The starting design was a 75-residue helical minibinder that laid its third helix across a helix and neighbouring loops of its target, pyridoxamine 5'-phosphate oxidase from Alphaproteobacteria.

Target sequence: MSESMKGEIAEILRAGNDLTIATLRADGAPQATTVSYVSDGLDIFFGCAADSPKAQNLARDPRVSLTVNLPYEDWGQIRGVSLFGRARRITDVDELARVGALFVAKFPQIGDALPSDPNVMALFCITPEVVSVLDYRKGFGHTELVTL

Starting binder: DFAERIGRKVRNKPPEEALRIIIEAVREIKASPEADTPEGRLALTFLQFLGLQLVQNNPSPATRALYRRIRRLAQ

The two are predicted to dock like this:
Amino acid sequence: MSESMKGEIAEILRAGNDLTIATLRADGAPQATTVSYVSDGLDIFFGCAADSPKAQNLARDPRVSLTVNLPYEDWGQIRGVSLFGRARRITDVDELARVGALFVAKFPQIGDALPSDPNVMALFCITPEVVSVLDYRKGFGHTELVTL
Amino acid sequence: DFAERIGRKVRNKPPEEALRIIIEAVREIKASPEADTPEGRLALTFLQFLGLQLVQNNPSPATRALYRRIRRLAQ
């Protein structure tokens, strides 16, 4: 059962292009932003400016929530995930190379976005812990909770 | 495949040495007919992305200069 649901989560993550992530501000309030991402199985990777509010929030508190919502023509085709997890900054060179290859393959236009002079950018890995899977193909409002 | 080979070459290397390995990879592609193929352009993009991440994790005047060199050579 949970292995089948892991496959469904991975498929939704593979199909999406952006996610909306909530991080915790210093005052405890949520901050939601939308970023492009890549995935490998259940692991989710994104990048942002290292001095951005979300990177500063994650350095303080790694807890995140995020959603990926696939496009649909009608409500009977709604699919997506809403999840809780933890983010960590990627520093290992083998991991950077693997994730870099995933980003370049999914978004070859990323080369146009690279800075001429380096600025401080950070790459993060989000490991999901609890996932709510939305799949209205199985019935209106169908959700299934997966603890990982 | 290409990303895995580069990863192995730079594994356990100091950041400056890793960036110099990337510079050599850029030079090889740019000197070849592959530079103008989709595969070559993706490889050059990957090398620039990896170079940027190495500098971000190990910022110094030397690593920044090596990254800028990668960018110039890849153009």
């Amino acid at each position: 059962m949970s292995e089948s649901m892991k496959g469904e989560i991975a498929e939704i993550l593979r199909a999406g292009n952006d996610l909306t992530i909530a991080t915790l501000r210093a005052d405890g309030a949520p901050q939601a932003t939308t970023v492009s991402y890549v995935s490998d199985g259940l692991d989710i990777f994104f990048g942002c400016a290292a001095d951005s509010p979300k990177a500063q929030n994650l350095a303080r508190d790694p807890r995140v929530s995020l959603t990926v919502n696939l496009p649909y023509e009608d409500w009977g085709q709604i699919r997506g995930v809403s999840l809780f997890g933890r983010a960590r900054r990627i520093t290992d060179v083998d991991e950077l190379a693997r994730v870099g290859a995933l980003f370049v393959a999914k978004f070859p236009q990323i080369g146009d976005a690279l800075p001429s002079d380096p600025n401080v950018m950070a790459l993060f890995c989000i490991t999901p812990e609890v996932v709510s899977v939305l799949d209205y193909r199985k019935g209106f409002g169908h959700t299934e909770l997966v603890t990982l | 495949d290409f990303a895995e080979r580069i990863g192995r070459k730079v594994r356990n290397k100091p950041p400056e040495e890793a960036l110099r390995i990337i510079i050599e990879a850029v030079r090889e592609i740019k000197a070849s007919p592959e530079a103008d193929t989709p595969e070559g352009r993706l490889a050059l993009t990957f090398l620039q992305f990896l170079g940027l991440q190495l500098v971000q994790n190990n910022p110094s005047p030397a690593t920044r200069a090596l990254y800028r060199r990668i960018r110039r050579l890849a153009q």

Binder residues Phe46, Phe49 and Leu50 covered a mostly nonpolar patch around the target's Leu96, Ala97, Gly100 and Ala101. On one flank, the binder's Val10 and Arg11 met target Val93 and Asp94. On the other, helix 4 followed the target loop from Leu114 to Pro118. Throughout, residues numbered 89 or above are the target's, and the rest are the binder's. All the structures and binding changes here were computed, and none was measured. Each step began from the best design so far, which I call the template.

The first step put lysine in place of Arg64, and the variant was predicted to bind better. Both side chains reached from helix 4 to rest against the target's Pro118, and both carried a positive charge, so the contacts didn't explain the gain. Lys64 went into the template.

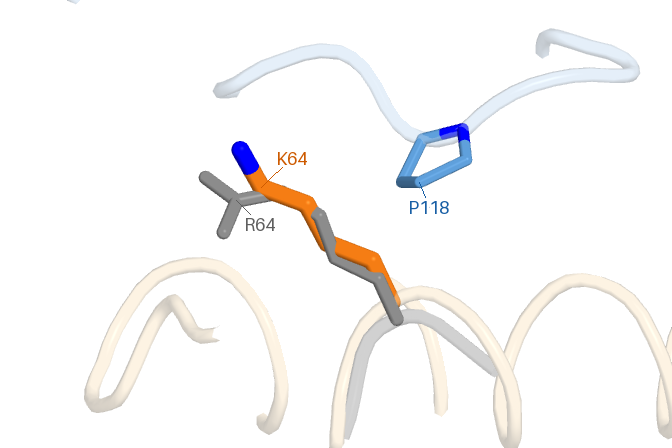
Lysine in place of Arg64 beside Pro118, with the old side chain gray, the new one orange and the target blue. Throughout, dashed lines are the polar contacts of just the one model drawn; the text goes by what most predictions agree on, which may be fewer bonds.

Next came leucine in place of Lys64 and methionine in place of Arg71, and predicted affinity was badly compromised. Lys64 had leaned on Pro118 while Arg71 hydrogen-bonded to the backbone of Leu114, but the variant could not be placed reliably. Removing two charges and a hydrogen-bond donor near this loop may have been too much, though neither replacement could be blamed individually.

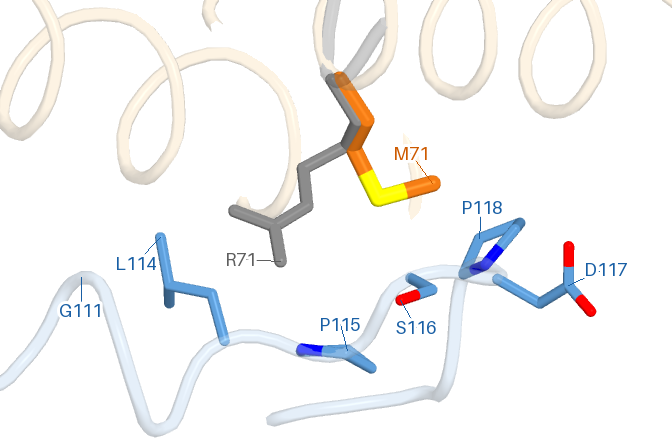
Methionine in place of Arg71, overlaid on the earlier pose near target Leu114, Pro115 and Ser116.

I'd call alanine in place of Leu50 a heavy loser for predicted binding. From the middle of helix 3, the leucine had covered the target's Leu96 and Ala97, and without it no convincing complex emerged. A lone methyl group probably left a hollow in the nonpolar centre of the interface.

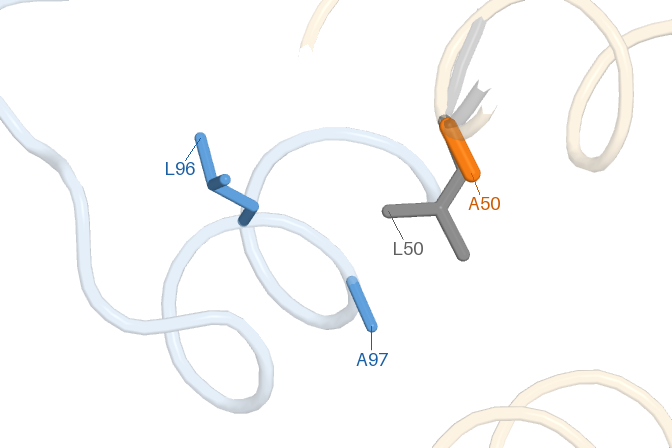
Alanine in place of Leu50, overlaid on the earlier pose beside target Leu96 and Ala97.

With tyrosine in place of Leu54, the modelled interface was far worse. This helix 3 leucine had only grazed Val93, yet the variant had no dependable binding position. My guess is that the larger, more polar ring didn't fit, since light contact with the target need not mean there is room to spare.

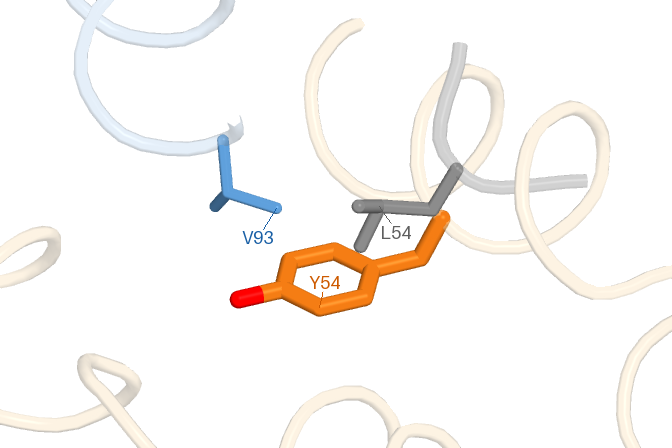
Tyrosine in place of Leu54, next to target Val93.

Expected affinity fell with tyrosine in place of Val10. The valine, on helix 1, had also sat against the target's Val93, and the variant's placement was uncertain. A compact aliphatic group seemed to suit that small hydrophobic partner better than a long aromatic one.

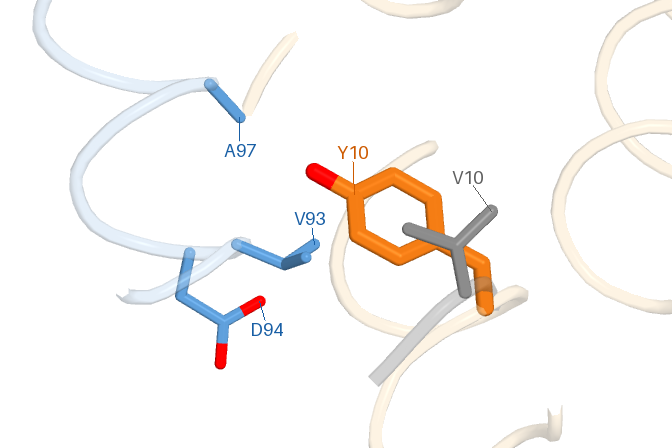
Tyrosine in place of Val10, with target Val93, Asp94 and Ala97.

Asparagine in place of Arg68 I'd rate neutral for predicted binding. Although this helix 4 arginine had formed a salt bridge with Asp117 in the starting design, it had no consistent partner in the template, and asparagine merely brushed Ser116. There was apparently little to lose or gain, and the template kept Arg68.

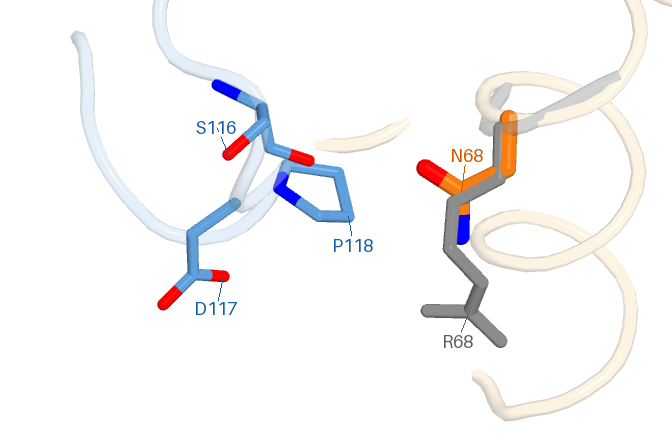
Asparagine in place of Arg68, near target Ser116, Asp117 and Pro118.

The variant with tryptophan in place of Thr45 was predicted to bind about as well as the template. Threonine had touched Val104 from helix 3, whereas the indole lay against Leu114, Pro115, Pro118 and Met121, with a hydrogen bond to the Pro115 backbone. The binder shifted, bringing its Ala3 and Glu4 onto Ala101 and its Phe49 onto Leu96, while Phe46 left Gly100 and Ala101 and Leu42 left Pro108. The new contacts seemed to come at the price of old ones, and the replacement was not kept.

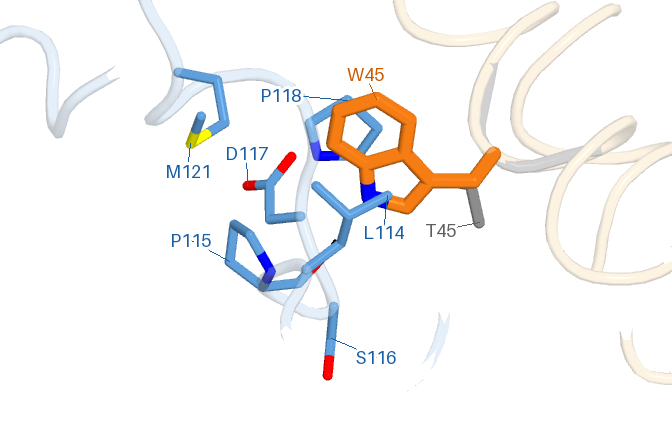
Tryptophan in place of Thr45 among target Leu114, Pro115, Pro118 and Met121, with the old binder overlaid on the new pose.

For isoleucine in place of Arg71, computed affinity was compromised. The arginine's hydrogen bond to the Leu114 backbone gave way to a glancing contact with Pro115, and Leu42 lost Pro108. Phe49 picked up Phe103 and Arg68 paired with Asp117, but these apparently didn't make up for a short side chain that could not donate a hydrogen bond.

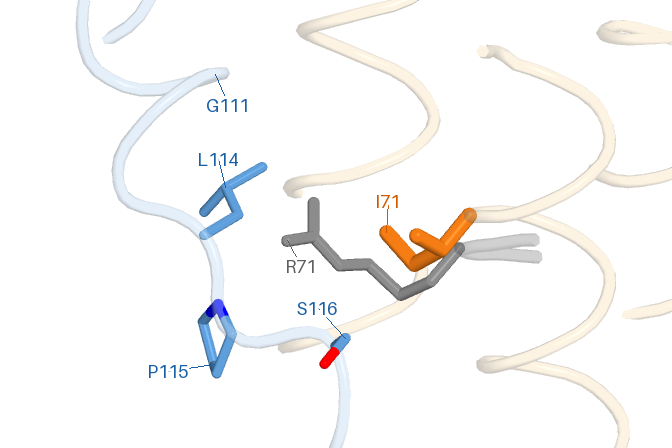
Isoleucine in place of Arg71, with target Gly111, Leu114, Pro115 and Ser116.

Histidine in place of Thr45 together with phenylalanine in place of Leu52 was a big loser in the predictions. Thr45 had met Val104, and Leu52 had nestled among Pro115, Pro118 and Met121. With both helix 3 residues changed, no trustworthy arrangement was found. A rigid ring may have crowded the leucine's niche, but the histidine could also have been responsible.

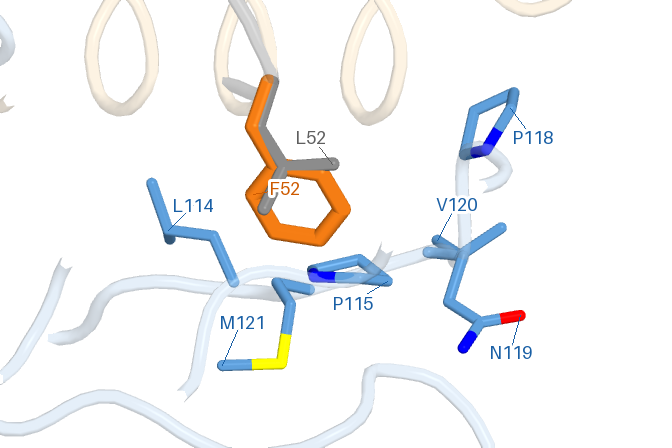
Phenylalanine in place of Leu52, overlaid on the earlier pose near target Pro115, Pro118 and Met121.

With tyrosine in place of Phe49 and alanine in place of Arg71, modelled binding was essentially no different. The ring at 49 kept Gly100 and Ile110 and exchanged Leu123 for Phe103 and Leu114. Alanine touched Ser116 but lacked the arginine's hydrogen bond to Leu114. Meanwhile Gln48 met Leu114 and bonded to the Pro115 backbone, Arg68 bridged to Asp117, and Leu42 lost Val104. The new links to the loop may have offset the losses. The template stayed as it was.

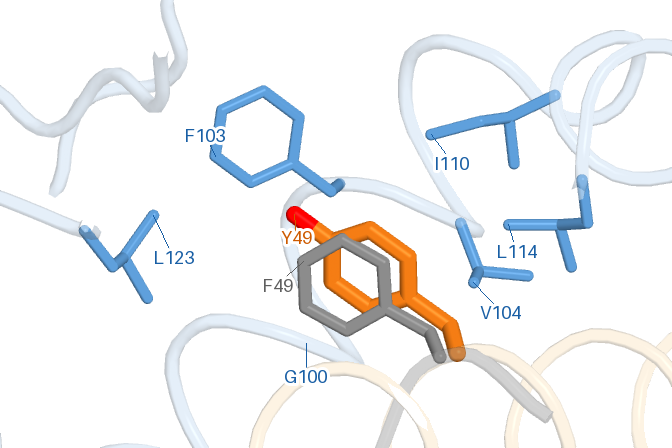
Tyrosine in place of Phe49, among target Gly100, Phe103, Ile110 and Leu114.

Predicted affinity dropped sharply with leucine in place of Arg11. From the loop after helix 1, the arginine had lain against Asp94 and formed a salt bridge with it. The variant had no well-defined binding position, plausibly because leucine offered the acidic side chain neither a countercharge nor a hydrogen bond.

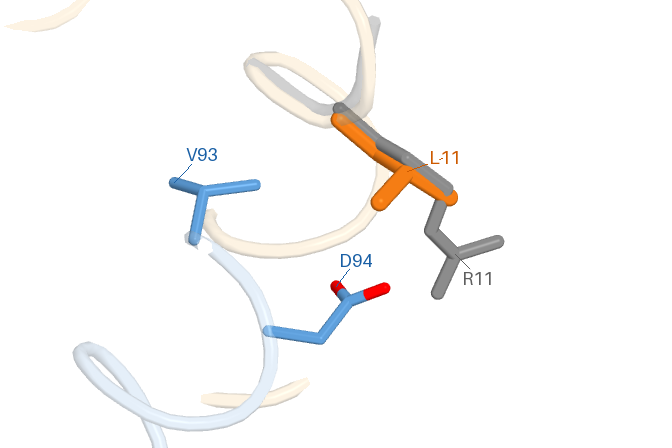
Leucine in place of Arg11, overlaid on the earlier pose beside target Val93 and Asp94.

I'd call alanine in place of Gly7 a big winner for predicted binding. Glycine had only skimmed Asp94 and Ala97, while alanine settled against Asp94, and Arg11 moved its packing from Asp94 to Val93. The methyl group may have filled a small gap. Alanine also favors helices far more than glycine does, so it may have steadied helix 1. Ala7 joined Lys64 in the template.

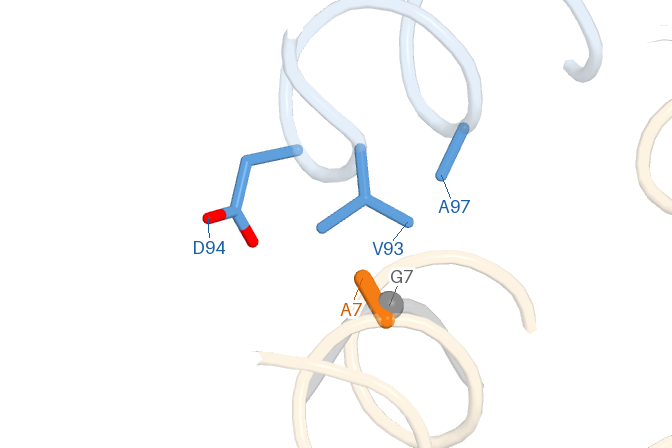
Alanine in place of Gly7, facing target Val93, Asp94 and Ala97.

The variant carrying isoleucine in place of Ala3 and arginine in place of Phe46 was expected to bind far worse. Ala3 had been just within reach of Ala97 and Ala101, and isoleucine found no lasting partner. Arginine touched Ala101 and Val104 but gave up the phenylalanine's contacts with Ala97 and Gly100. Leu54 gained Val93, while Ala7, Leu42 and Arg71 each lost an interaction. I suspect the charge sat poorly on that nonpolar patch, though this step didn't separate the two replacements.

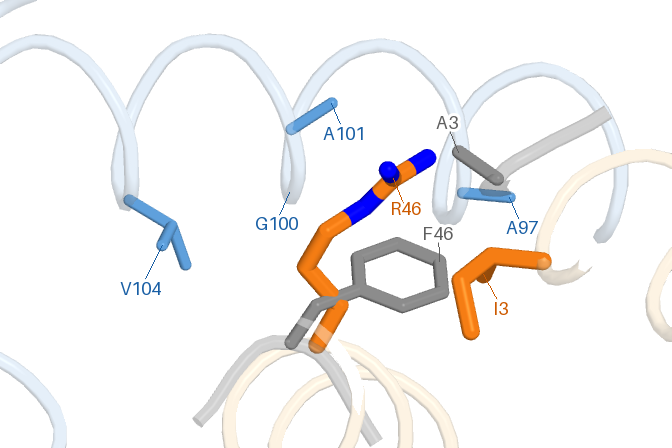
Arginine in place of Phe46 and isoleucine in place of Ala3, with target Ala97, Gly100, Ala101 and Val104.

For tyrosine in place of Phe46 plus leucine in place of Asn57, computed affinity improved. Tyrosine preserved the ring's contacts with Ala97, Gly100 and Ala101, added Val104, and hydrogen-bonded to the Ala97 backbone. Further along helix 3, leucine gave up the asparagine's hydrogen bond to the Thr91 backbone but stayed against that residue and reached Leu96. Among other adjustments, Val10 regained Val93, Arg11 returned to Asp94, Phe49 gained Val104 and Leu42 lost Pro108. Either replacement could have helped by extending the nonpolar coverage, and both entered the template.

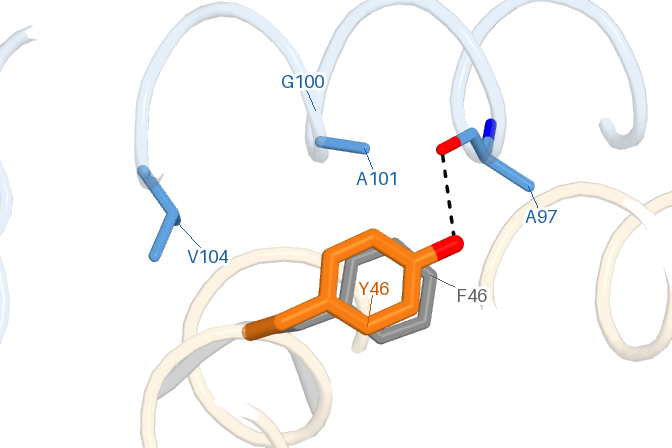
Tyrosine in place of Phe46, against target Ala97, Gly100, Ala101 and Val104.

Tryptophan in place of Ala3 with phenylalanine in place of Ala18 lost heavily on predicted binding. The alanines, on helices 1 and 2, had made only faint contact, and the new rings did reach Ala101 and Val93 respectively. However, although Leu42 recovered Pro108, Ala7 came off Asp94, Val10 off Val93 and Leu50 off Leu96. The added bulk may have propped the surfaces apart.

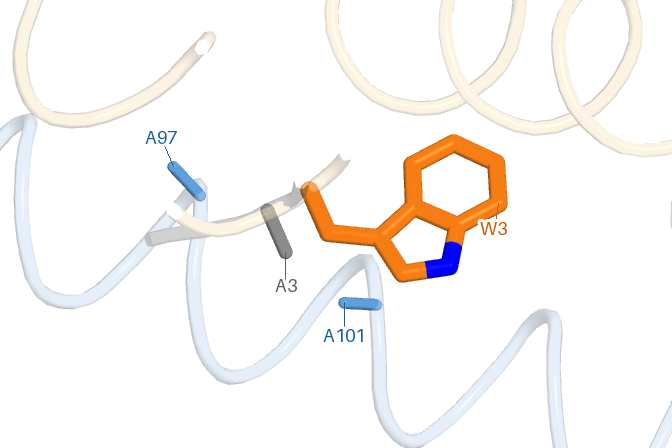
Tryptophan in place of Ala3, near target Ala97 and Ala101.

With leucine in place of Tyr46 and lysine in place of Arg71, the design was modelled as binding worse. Leucine held Gly100 and Ala101 but lost Val104 and Ala97, hydrogen bond included, and nearby Phe49 slipped off Phe103 and Val104. Arg71 had been lying against Leu114, whereas lysine bonded to that residue's backbone and touched Ser116. Thinner central packing was one possible cause, but the lysine could equally have mattered.

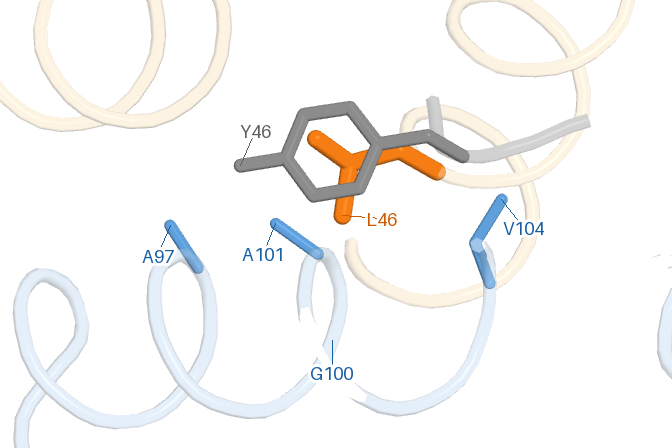
Leucine in place of Tyr46, with target Ala97, Gly100, Ala101 and Val104.

Expected affinity was severely compromised by tyrosine in place of Ala7. Alanine had fitted against Asp94 and Arg98. Tyrosine met Asp94 and Ala97 instead, and Tyr46 lost its packing against Ala97, though Leu42 gained Pro108. Taken with the glycine result, this suggested a space with room for a methyl group, where a ring intruded on its neighbours.

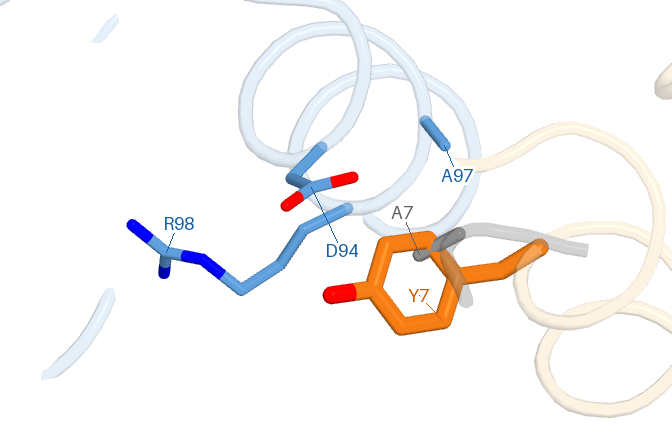
Tyrosine in place of Ala7, beside target Asp94, Ala97 and Arg98.

I'd call lysine in place of Arg71, on its own, a loser for predicted binding. Lysine again traded packing against Leu114 for a backbone hydrogen bond and contact with Ser116, and Arg68 reached Pro118. Charge and a hydrogen bond were apparently not enough, so arginine's longer reach and flat tip may have suited the loop better. This also meant the earlier loss with Leu46 could not be pinned on the leucine.

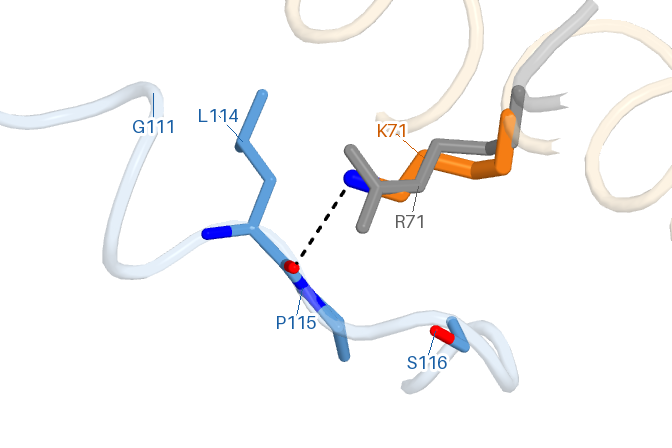
Lysine in place of Arg71, near target Gly111, Leu114, Pro115 and Ser116.

The best design overall carried Ala7, Tyr46, Leu57 and Lys64. It was predicted to bind far better than the starting design, with a confidently modelled interface.

Final binder: DFAERIARKVRNKPPEEALRIIIEAVREIKASPEADTPEGRLALTYLQFLGLQLVQLNPSPATKALYRRIRRLAQ

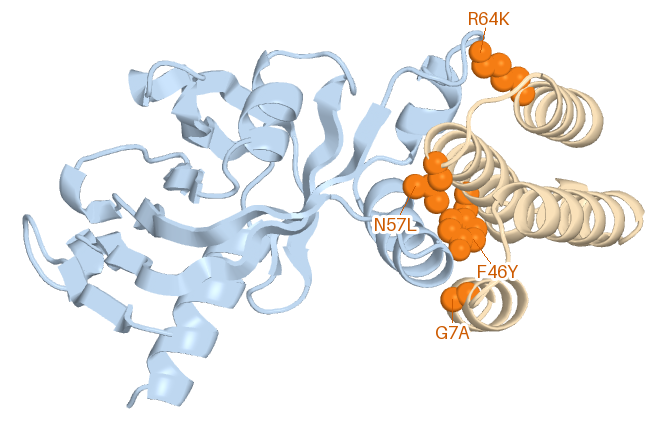
The whole final complex, with the target pale blue, the binder pale orange and the side chains that differ from the start as orange spheres.

For this target, the predictions favored a largely nonpolar face on helix 3. Aromatic rings at binder positions 46 and 49 covered the small residues around target Gly100, Leu50 covered Leu96 and Ala97, and Leu52 met the loop prolines. Tyr46 and Leu57 were favored as a pair. Beside target Val93 and Asp94, the preference was for alanine at 7, aliphatic Val10 and Leu54, and arginine at 11. Along the target loop it was for lysine at 64 and arginine at 71, although alanine at 71 was tolerated alongside Tyr49. Positions 45 and 68 each accepted a replacement without benefit.

The predictions went against tyrosine at 7, 10 or 54, shrinking Leu50, and making Arg11 hydrophobic. On the weaker evidence of paired replacements, they also discouraged a charge at 46 and large rings at 3, 18 or 52. Modest changes that preserved the central packing generally fared better than added bulk.